# Reading a nanobody interface on an AlpA family regulator

A glutamine on one of the target's helices offers both a polar tip for hydrogen bonding and a short carbon stalk to lean against. The target is an AlpA family phage regulatory protein from Pseudomonadota (possibly just one domain of it), and the binder is a 126-residue nanobody. Every structure and binding verdict here comes from calculation, with nothing measured at the bench.

Target sequence: MTVTIQRLPKIQTAFGLSRSSIYRLIAEGLLPKPVHIGSRAVGFPSHEVEAIVQARISGASESTIRQLVIDLTAQRTNLLSTNLLRGC

Starting nanobody: QVQLQESGGGLVQAGGSLRLSCAASGSVFGIFTTGWYRQAPGKEREFVAGINLLRKTNYADSVKGRFTISRDNAKNTVYLQMNSLKPEDTAVYYCAVATRLLSVPSLSNPEEYDYWGQGTQVTVSS

Predicted structure:
Amino acid sequence: MTVTIQRLPKIQTAFGLSRSSIYRLIAEGLLPKPVHIGSRAVGFPSHEVEAIVQARISGASESTIRQLVIDLTAQRTNLLSTNLLRGC
Amino acid sequence: QVQLQESGGGLVQAGGSLRLSCAASGSVFGIFTTGWYRQAPGKEREFVAGINLLRKTNYADSVKGRFTISRDNAKNTVYLQMNSLKPEDTAVYYCAVATRLLSVPSLSNPEEYDYWGQGTQVTVSS
Repeated sequence: MTVTIQRLPKIQTAFGLSRSSIYRLIAEGLLPKPVHIGSRAVGFPSHEVEAIVQARISGASESTIRQLVIDLTAQRTNLLSTNLLRGC
Repeated sequence: QVQLQESGGGLVQAGGSLRLSCAASGSVFGIFTTGWYRQAPGKEREFVAGINLLRKTNYADSVKGRFTISRDNAKNTVYLQMNSLKPEDTAVYYCAVATRLLSVPSLSNPEEYDYWGQGTQVTVSS
């Protein structure tokens, strides 16, 4: 699976939710926080969005989804470390 | 593209224990489900155990209570702890992964898995 960074409109489509609803999910720990993609722009790692969508389709409880968000966020160290290799 | 590396196989006496590891490399962040399968000479490949990203599990009846599948939260590594091993557990053990979150019943369906390892031999002597 190729990991991409998805911008907010694509996330709204994936969840069928408004912008404010997406940010409410983030605040409640039900969706991972976006990552910065340079200047002031943010985006969402595609595999994280897919994992949350599939968990909701499977009927996972909110406590299960919150744990999944924690796990997904912890995995980011490998992706972000790779992005720091400019100059290598 | 995903590469799977099984390890931890070997020769063990009946009653002994082994822990198998399935380590994934490549495009690993979309792996949501891992299963273990085994194949003895002259037999069809059979399901052993599976675990998904939500840590839901399923086990073959022949291994329940003796084998435990687990997932490392910080790594893309899945383990199969095999206790109270019997000669009939002798087989090549394969890990397999899916890029979908499989339901518990689907964990035992080999057609649901997208990538397969090359296998590790487990031999249990009497």

Numbering runs sequentially along each chain, without an antibody scheme. That glutamine is the target's Gln54, in a mostly helical site running from His47 toward the C-terminus and joined by Met1 and Val3. All three binding loops, CDR1 to CDR3, reach it. Each step makes replacements in the reference, meaning the best nanobody so far.

## Step 1: Leu54 and Arg55

The replacements are leucine 54 to tryptophan and arginine 55 to lysine, both in CDR2. The leucine rests on the target's Ala55, Thr64 and Leu68, while the arginine forms a salt bridge with its Asp71.

The result is a large predicted loss, with no reliable placement of the nanobody. Tryptophan may be too bulky, or lysine may bridge less well; the pair cannot be separated. The starting design remains the reference.

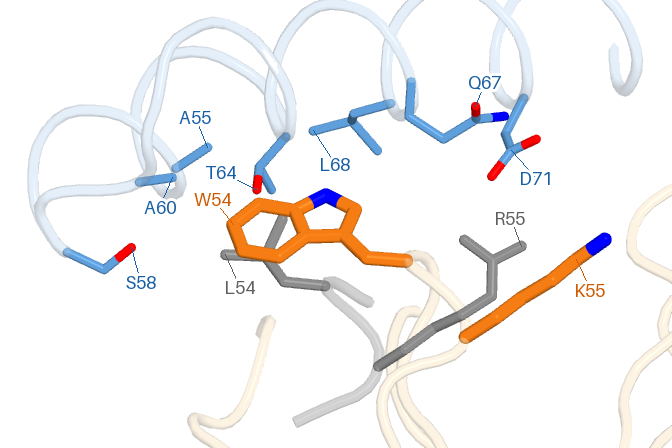
Leucine 54 to tryptophan and arginine 55 to lysine near the target's Thr64, Leu68 and Asp71, with old side chains gray, new ones orange and target residues blue. Each close-up shows one of several predicted models, with close polar atoms joined by dashes; only those that persist from model to model count as bonds in the text.

## Step 2: Leu101

In CDR3, the replacement is leucine 101 to isoleucine. The leucine lies against the target's Gln54 and shares a backbone hydrogen bond with it.

This variant is more likely to bind, by the model, and becomes the reference. Isoleucine keeps both interactions and also reaches the target's Ala55. Branching closer to the backbone probably fits this shallow surface better.

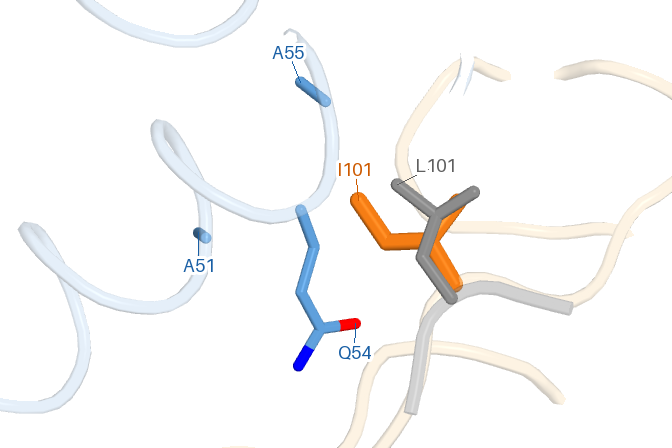
Leucine 101 to isoleucine beside the target's Ala51, Gln54 and Ala55.

## Step 3: Gly30

Next comes glycine 30 to asparagine in CDR1, where the glycine only grazes the target's Met1 and His47.

The replacement is predicted to destabilize the complex and is dropped. Asparagine presses on both residues and hydrogen bonds to the target's Glu50, but the binder's Leu54 loses the target's Thr64. Making room for a side chain may shift the nanobody, so a local bond can cost contact elsewhere.

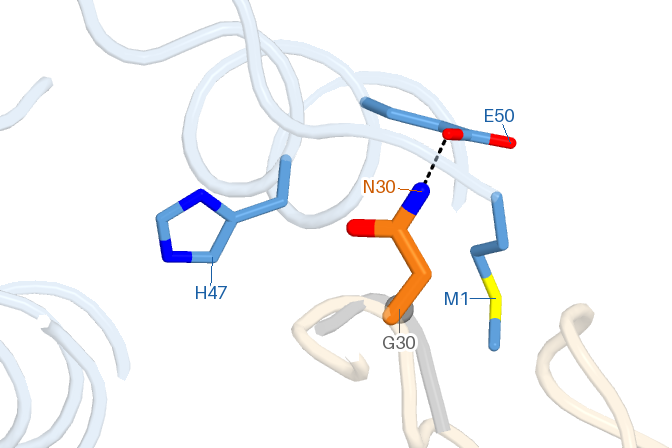
Glycine 30 to asparagine near the target's Met1, His47 and Glu50.

## Step 4: Phe29 and Thr99

This step pairs phenylalanine 29 to arginine in CDR1 with threonine 99 to arginine in CDR3. In the reference, the ring covers the target's Val3, His47 and Leu79, and the threonine skims its Gln54.

Predicted binding is essentially unchanged, so the reference stays. Arg29 keeps the target's His47 and Leu79 but loses Val3. Arg99 meets its Met1 and makes a backbone hydrogen bond with Gln54. These differences may offset each other.

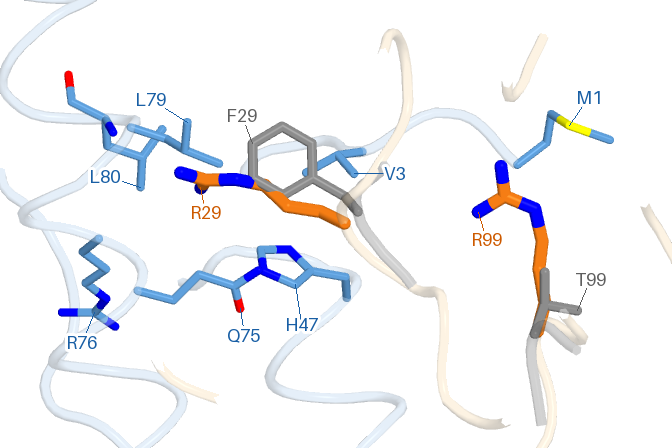
Phenylalanine 29 and threonine 99, each to arginine, with the target's Met1, Val3, His47 and Leu79.

## Step 5: Phe29 and Thr99

The same positions receive phenylalanine 29 to tyrosine and threonine 99 to alanine. As before, the ring sits on the target's Val3, His47 and Leu79, with the threonine at the fringe of Gln54.

The model sees no real difference, and neither is kept. Tyrosine preserves the ring's contacts, while alanine brushes the target's Met1 and Gln54. Apparently there is room for the hydroxyl, and the threonine contributes little.

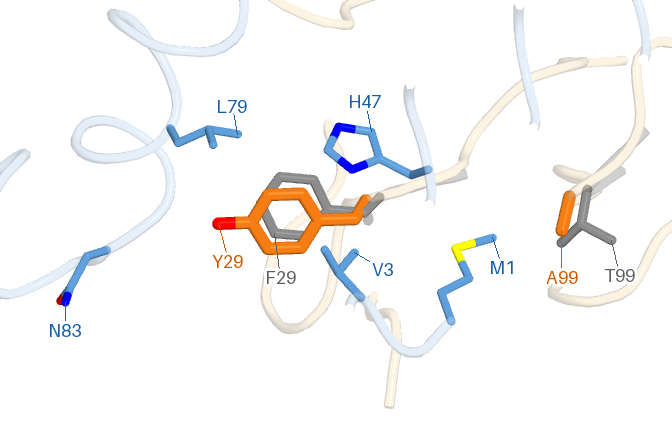
Phenylalanine 29 to tyrosine and threonine 99 to alanine near the target's Met1, Val3, His47 and Leu79.

## Step 6: Ser27 and Phe32

CDR1 takes serine 27 to glutamate and phenylalanine 32 to arginine. The serine is marginally in contact with the target's Met1; the ring lies across its Glu50, Ala51 and Gln54.

The pair is less likely to bind, by the model, and is discarded. Glu27 stays peripheral. The binder's Arg32 and framework Arg71 form salt bridges with the target's Glu50 and Asp71, respectively, and its Leu102 moves onto the target's Gln54 and Ala55. However, the binder's Ile101 loses its hydrogen bond and its Ala55 contact. The new charge pairs seem not to repay that disruption.

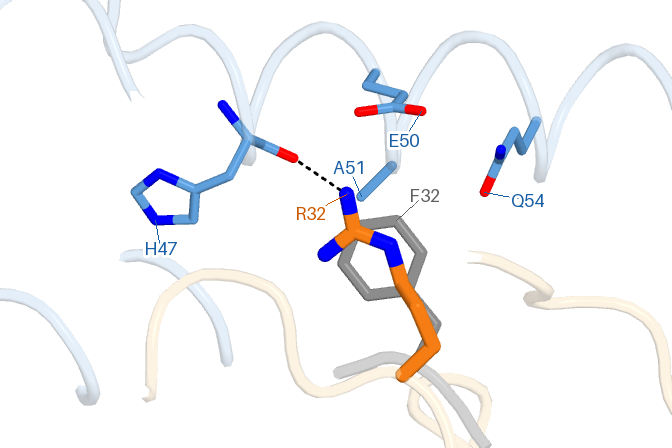
Phenylalanine 32 to arginine beside the target's Glu50, Ala51 and Gln54.

## Step 7: Phe32 and Arg100

Here the replacements are phenylalanine 32 to tyrosine and, in CDR3, arginine 100 to threonine. Both original residues touch the target's Gln54, and the ring also covers Glu50 and Ala51.

A large predicted loss rules them out. Tyrosine settles on the target's Met1 and Ala51, and threonine finds no lasting partner. The binder's Leu102 gains Gln54, but Ile101 again loses its hydrogen bond and Ala55 contact. Either replacement could be unsettling the loops around the glutamine.

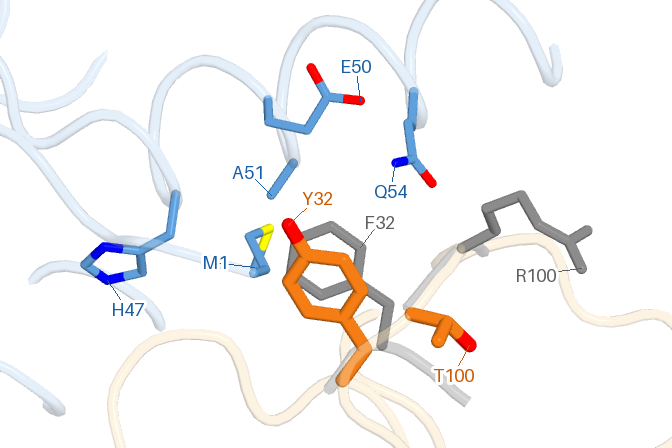
Phenylalanine 32 to tyrosine and arginine 100 to threonine near the target's Met1, Ala51 and Gln54.

## Step 8: Phe32 and Ile101

Phenylalanine 32 to tyrosine now accompanies isoleucine 101 to tryptophan. The ring spans the target's Glu50, Ala51 and Gln54, while the isoleucine touches Gln54 and Ala55 and supplies the backbone hydrogen bond.

Together they are predicted to destabilize the complex, and the reference holds. Tyrosine contacts the target's Met1 and Glu50 and hydrogen bonds to its His47 backbone. Tryptophan covers Ala51 and Gln54 without the old hydrogen bond. The larger rings may be competing for space.

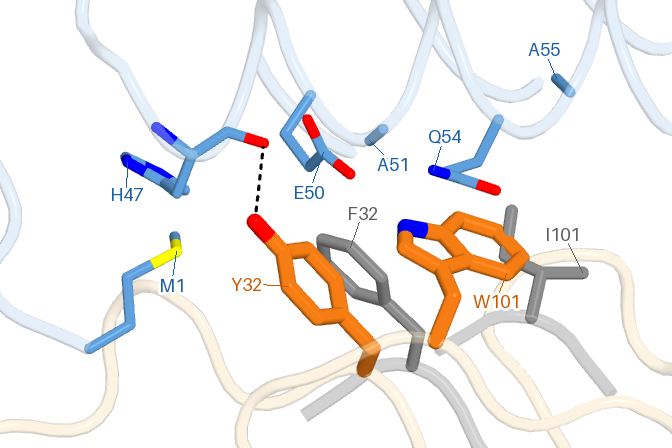
Phenylalanine 32 to tyrosine and isoleucine 101 to tryptophan around the target's His47, Glu50, Ala51 and Gln54.

## Step 9: Val28 and Arg100

This step combines valine 28 to asparagine in CDR1 with arginine 100 to glutamate. The valine brushes the target's Leu79, and the arginine leans on its Gln54.

The variant is much less likely to bind, by the model, and is set aside. No dependable bound arrangement emerges. Reversing the charge near the target's Glu50 helix could be unfavorable, though the asparagine may contribute.

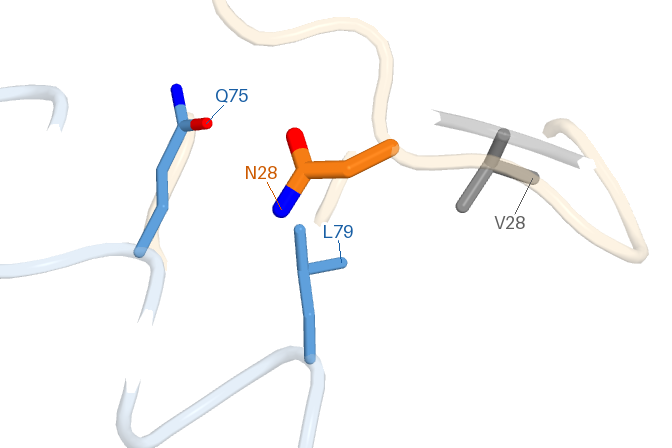
Valine 28 to asparagine, laid onto the earlier design's pose, near the target's Gln75 and Leu79.

## Step 10: Phe29 and Leu53

The replacements are phenylalanine 29 to methionine and, in CDR2, leucine 53 to serine. The ring contacts the target's Val3, His47 and Leu79; the leucine meets its Leu68.

This is a predicted loss, and neither carries forward. Methionine retains the ring's partners and the binder's Arg55 picks up the target's Gln67, but serine hardly reaches Leu68. Losing that hydrophobic contact is the likelier explanation.

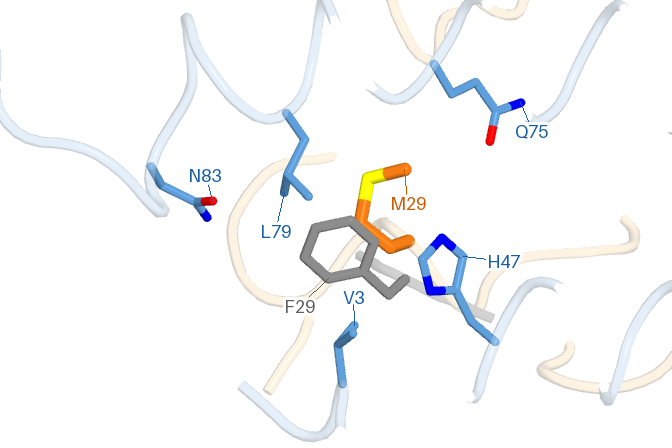
Phenylalanine 29 to methionine against the target's Val3, His47 and Leu79.

## Step 11: Leu54 and Arg100

Leucine 54 to isoleucine comes with arginine 100 to serine. In the reference, they rest against the target's Thr64 and Gln54, respectively.

The pair is predicted to destabilize the complex severely and is dropped, with no trustworthy pose to inspect. Removing arginine's long side chain is a recurring suspect, but altered branching at position 54 could also matter.

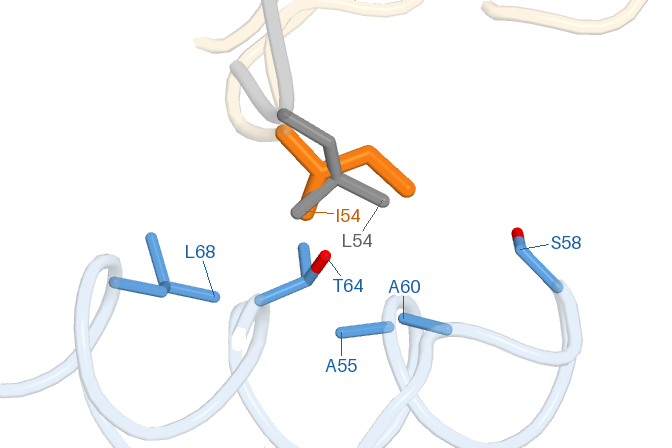
Leucine 54 to isoleucine near the target's Ala55, Thr64 and Leu68.

## Step 12: Gly30 and Arg100

Next are glycine 30 to alanine and arginine 100 to asparagine. The glycine skirts the target's Met1 and His47, while the arginine lies along its Gln54.

A large predicted loss leaves the reference in place, and the binding position is uncertain. Every variant lacking Arg100 has fared very poorly, which suggests it supports the interface, although each carries a second replacement. Step 3 also gives reason to suspect the alanine.

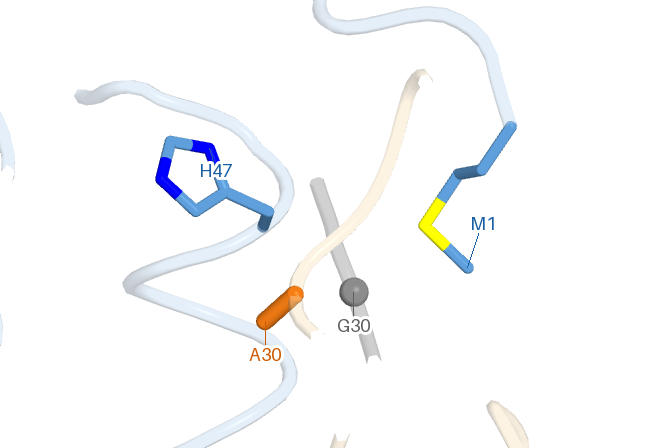
Glycine 30 to alanine, laid onto the earlier design's pose, beside the target's Met1 and His47.

## Step 13: Leu53 and Thr99

This step joins leucine 53 to isoleucine with threonine 99 to arginine. The leucine touches the target's Leu68, and the threonine just reaches its Gln54.

The combination is predicted to stabilize the complex, and both enter the reference. Isoleucine keeps Leu68, while arginine adds contact with the target's Met1 and a backbone hydrogen bond with Gln54. Those additions may help, but they also appear in step 4 without a net gain, so arginine cannot take sole credit.

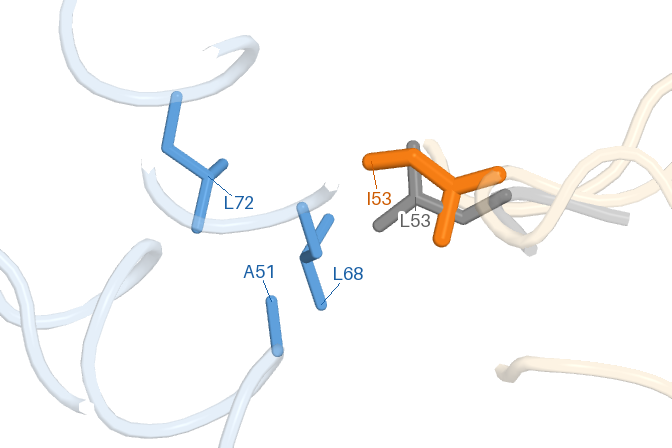
Leucine 53 to isoleucine near the target's Ala51, Leu68 and Leu72.

## Step 14: Ser27 and Ile53

The replacements are serine 27 to methionine and isoleucine 53 to leucine. The serine grazes the target's Met1, and the isoleucine sits on its Leu68.

By the model, this variant is far less likely to bind, so the reference stays. It has no convincing docked position. Earlier designs dock with Leu53, which casts suspicion on the bulkier Met27 without isolating it.

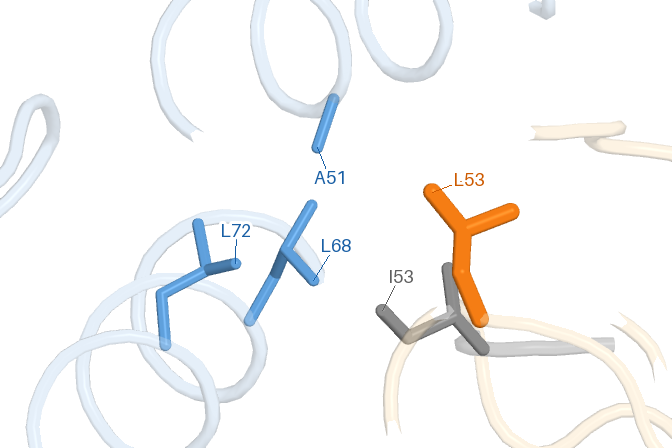
Isoleucine 53 to leucine near the target's Ala51, Leu68 and Leu72.

## Step 15: Phe29 and Ile31

CDR1 receives phenylalanine 29 to arginine and isoleucine 31 to phenylalanine. The original ring covers the target's Val3, His47 and Leu79; the isoleucine has no consistent target contact.

The outcome is a predicted gain, and both join the reference. Arginine keeps the same partners, plausibly through its long carbon chain, while Phe31 stays off the target. The contacts do not explain the improvement, though the new ring might help shape the loop.

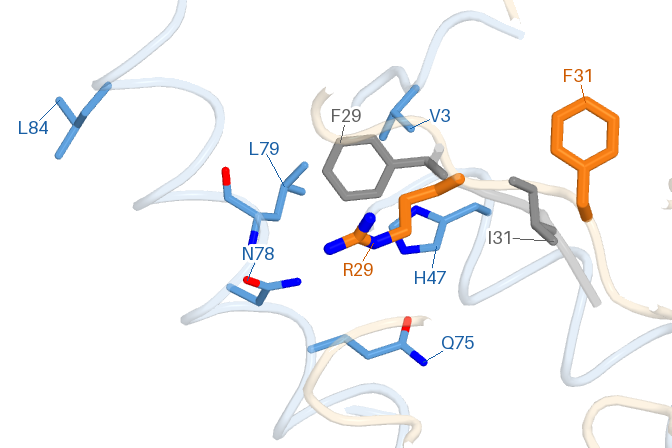
Phenylalanine 29 to arginine and isoleucine 31 to phenylalanine, with the target's Val3, His47 and Leu79.

## Step 16: Phe32 and Arg99

Phenylalanine 32 to valine is paired with arginine 99 to serine. The ring spans the target's Glu50, Ala51 and Gln54, and the arginine engages its Met1 and Gln54.

These are predicted to destabilize the complex greatly and are discarded. No credible pose remains. Since small residues at position 99 are tolerated earlier, losing the ring is the more plausible cause.

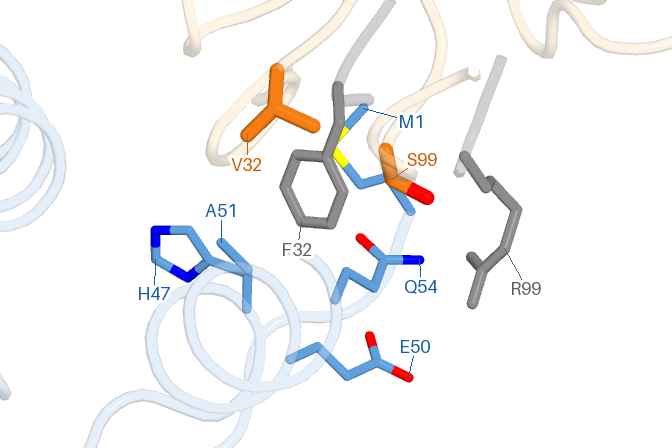
Phenylalanine 32 to valine and arginine 99 to serine near the target's Met1, Glu50, Ala51 and Gln54.

## Step 17: Thr33 and Lys56

Here the replacements are threonine 33 to serine in CDR1 and lysine 56 to serine in CDR2. Neither original residue regularly touches the target.

The prediction stays about level, and the reference is retained. Both serines also remain off the interface, which probably explains the indifference.

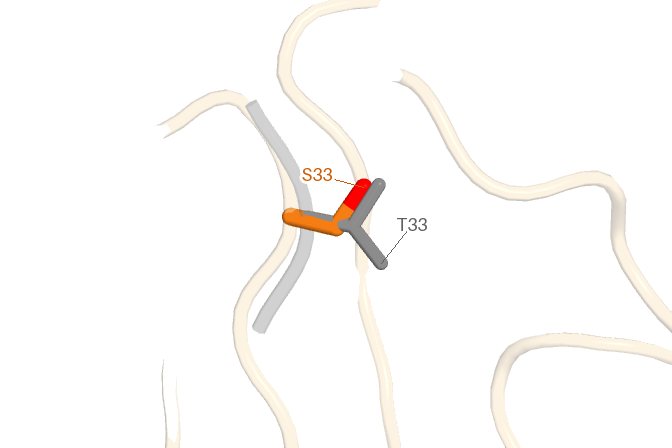
Threonine 33 to serine, with no target residue close enough to draw.

## Step 18: Ala98 and Ser103

CDR3 takes alanine 98 to serine and serine 103 to proline, at positions without sustained target contact.

The variant is about as likely to bind, by the model, and is not adopted. Neither new residue engages the target, and the loop appears to accommodate proline's restricted backbone.

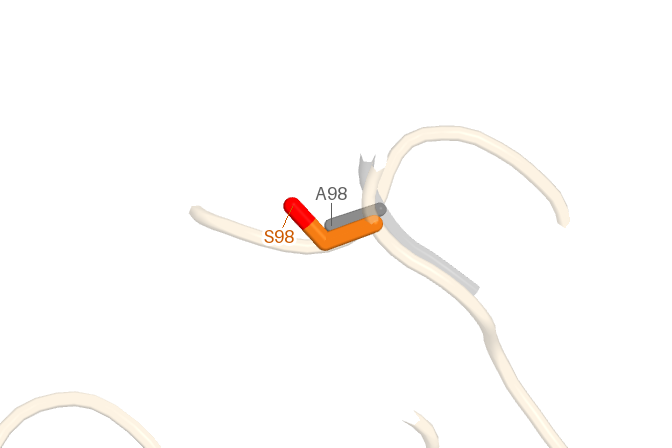
Alanine 98 to serine, with no target residue near enough to show.

## What this target wants from a binder

The best design comes from step 15 and carries Arg29, Phe31, Ile53, Arg99 and Ile101. It is a large predicted gain over the start, with moderate confidence in the modelled interface.

Final nanobody: QVQLQESGGGLVQAGGSLRLSCAASGSVRGFFTTGWYRQAPGKEREFVAGINILRKTNYADSVKGRFTISRDNAKNTVYLQMNSLKPEDTAVYYCAVARRILSVPSLSNPEEYDYWGQGTQVTVSS

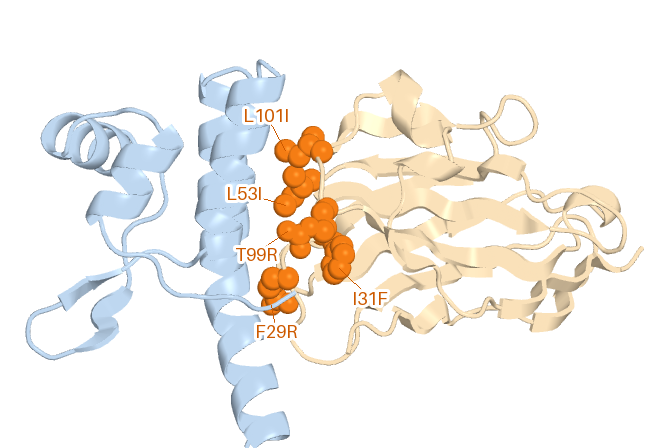
The whole final complex, with the target pale blue, the binder pale orange and side chains that differ from the start as orange spheres.

Around the target's Gln54, the predictions favor the binder's Phe32 lying across the helix and its Ile101 reaching Ala55 while keeping the backbone hydrogen bond. Isoleucine there is the only improvement isolated by a single replacement. Arg100 appears worth preserving, and Arg99 extends the contact to the target's Met1.

In CDR2, they favor aliphatic side chains at 53 and 54 against the target's Leu68 and Thr64, with Arg55 bridging to its Asp71. The binder's framework contributes too: Asn73 hydrogen bonds with the target's Asp71 and Gln75, and Ala74 with its Asn78. The target's Val3, His47 and Leu79 patch seems more permissive, accepting an aromatic or long side chain at binder position 29.

The predictions argue against replacing Gly30 and, on evidence from paired replacements, against losing Phe32 or Arg100, shrinking position 53, or enlarging positions 27, 54 and 101. Above all, they disfavor new hydrogen bonds or salt bridges that come at the expense of the existing fit.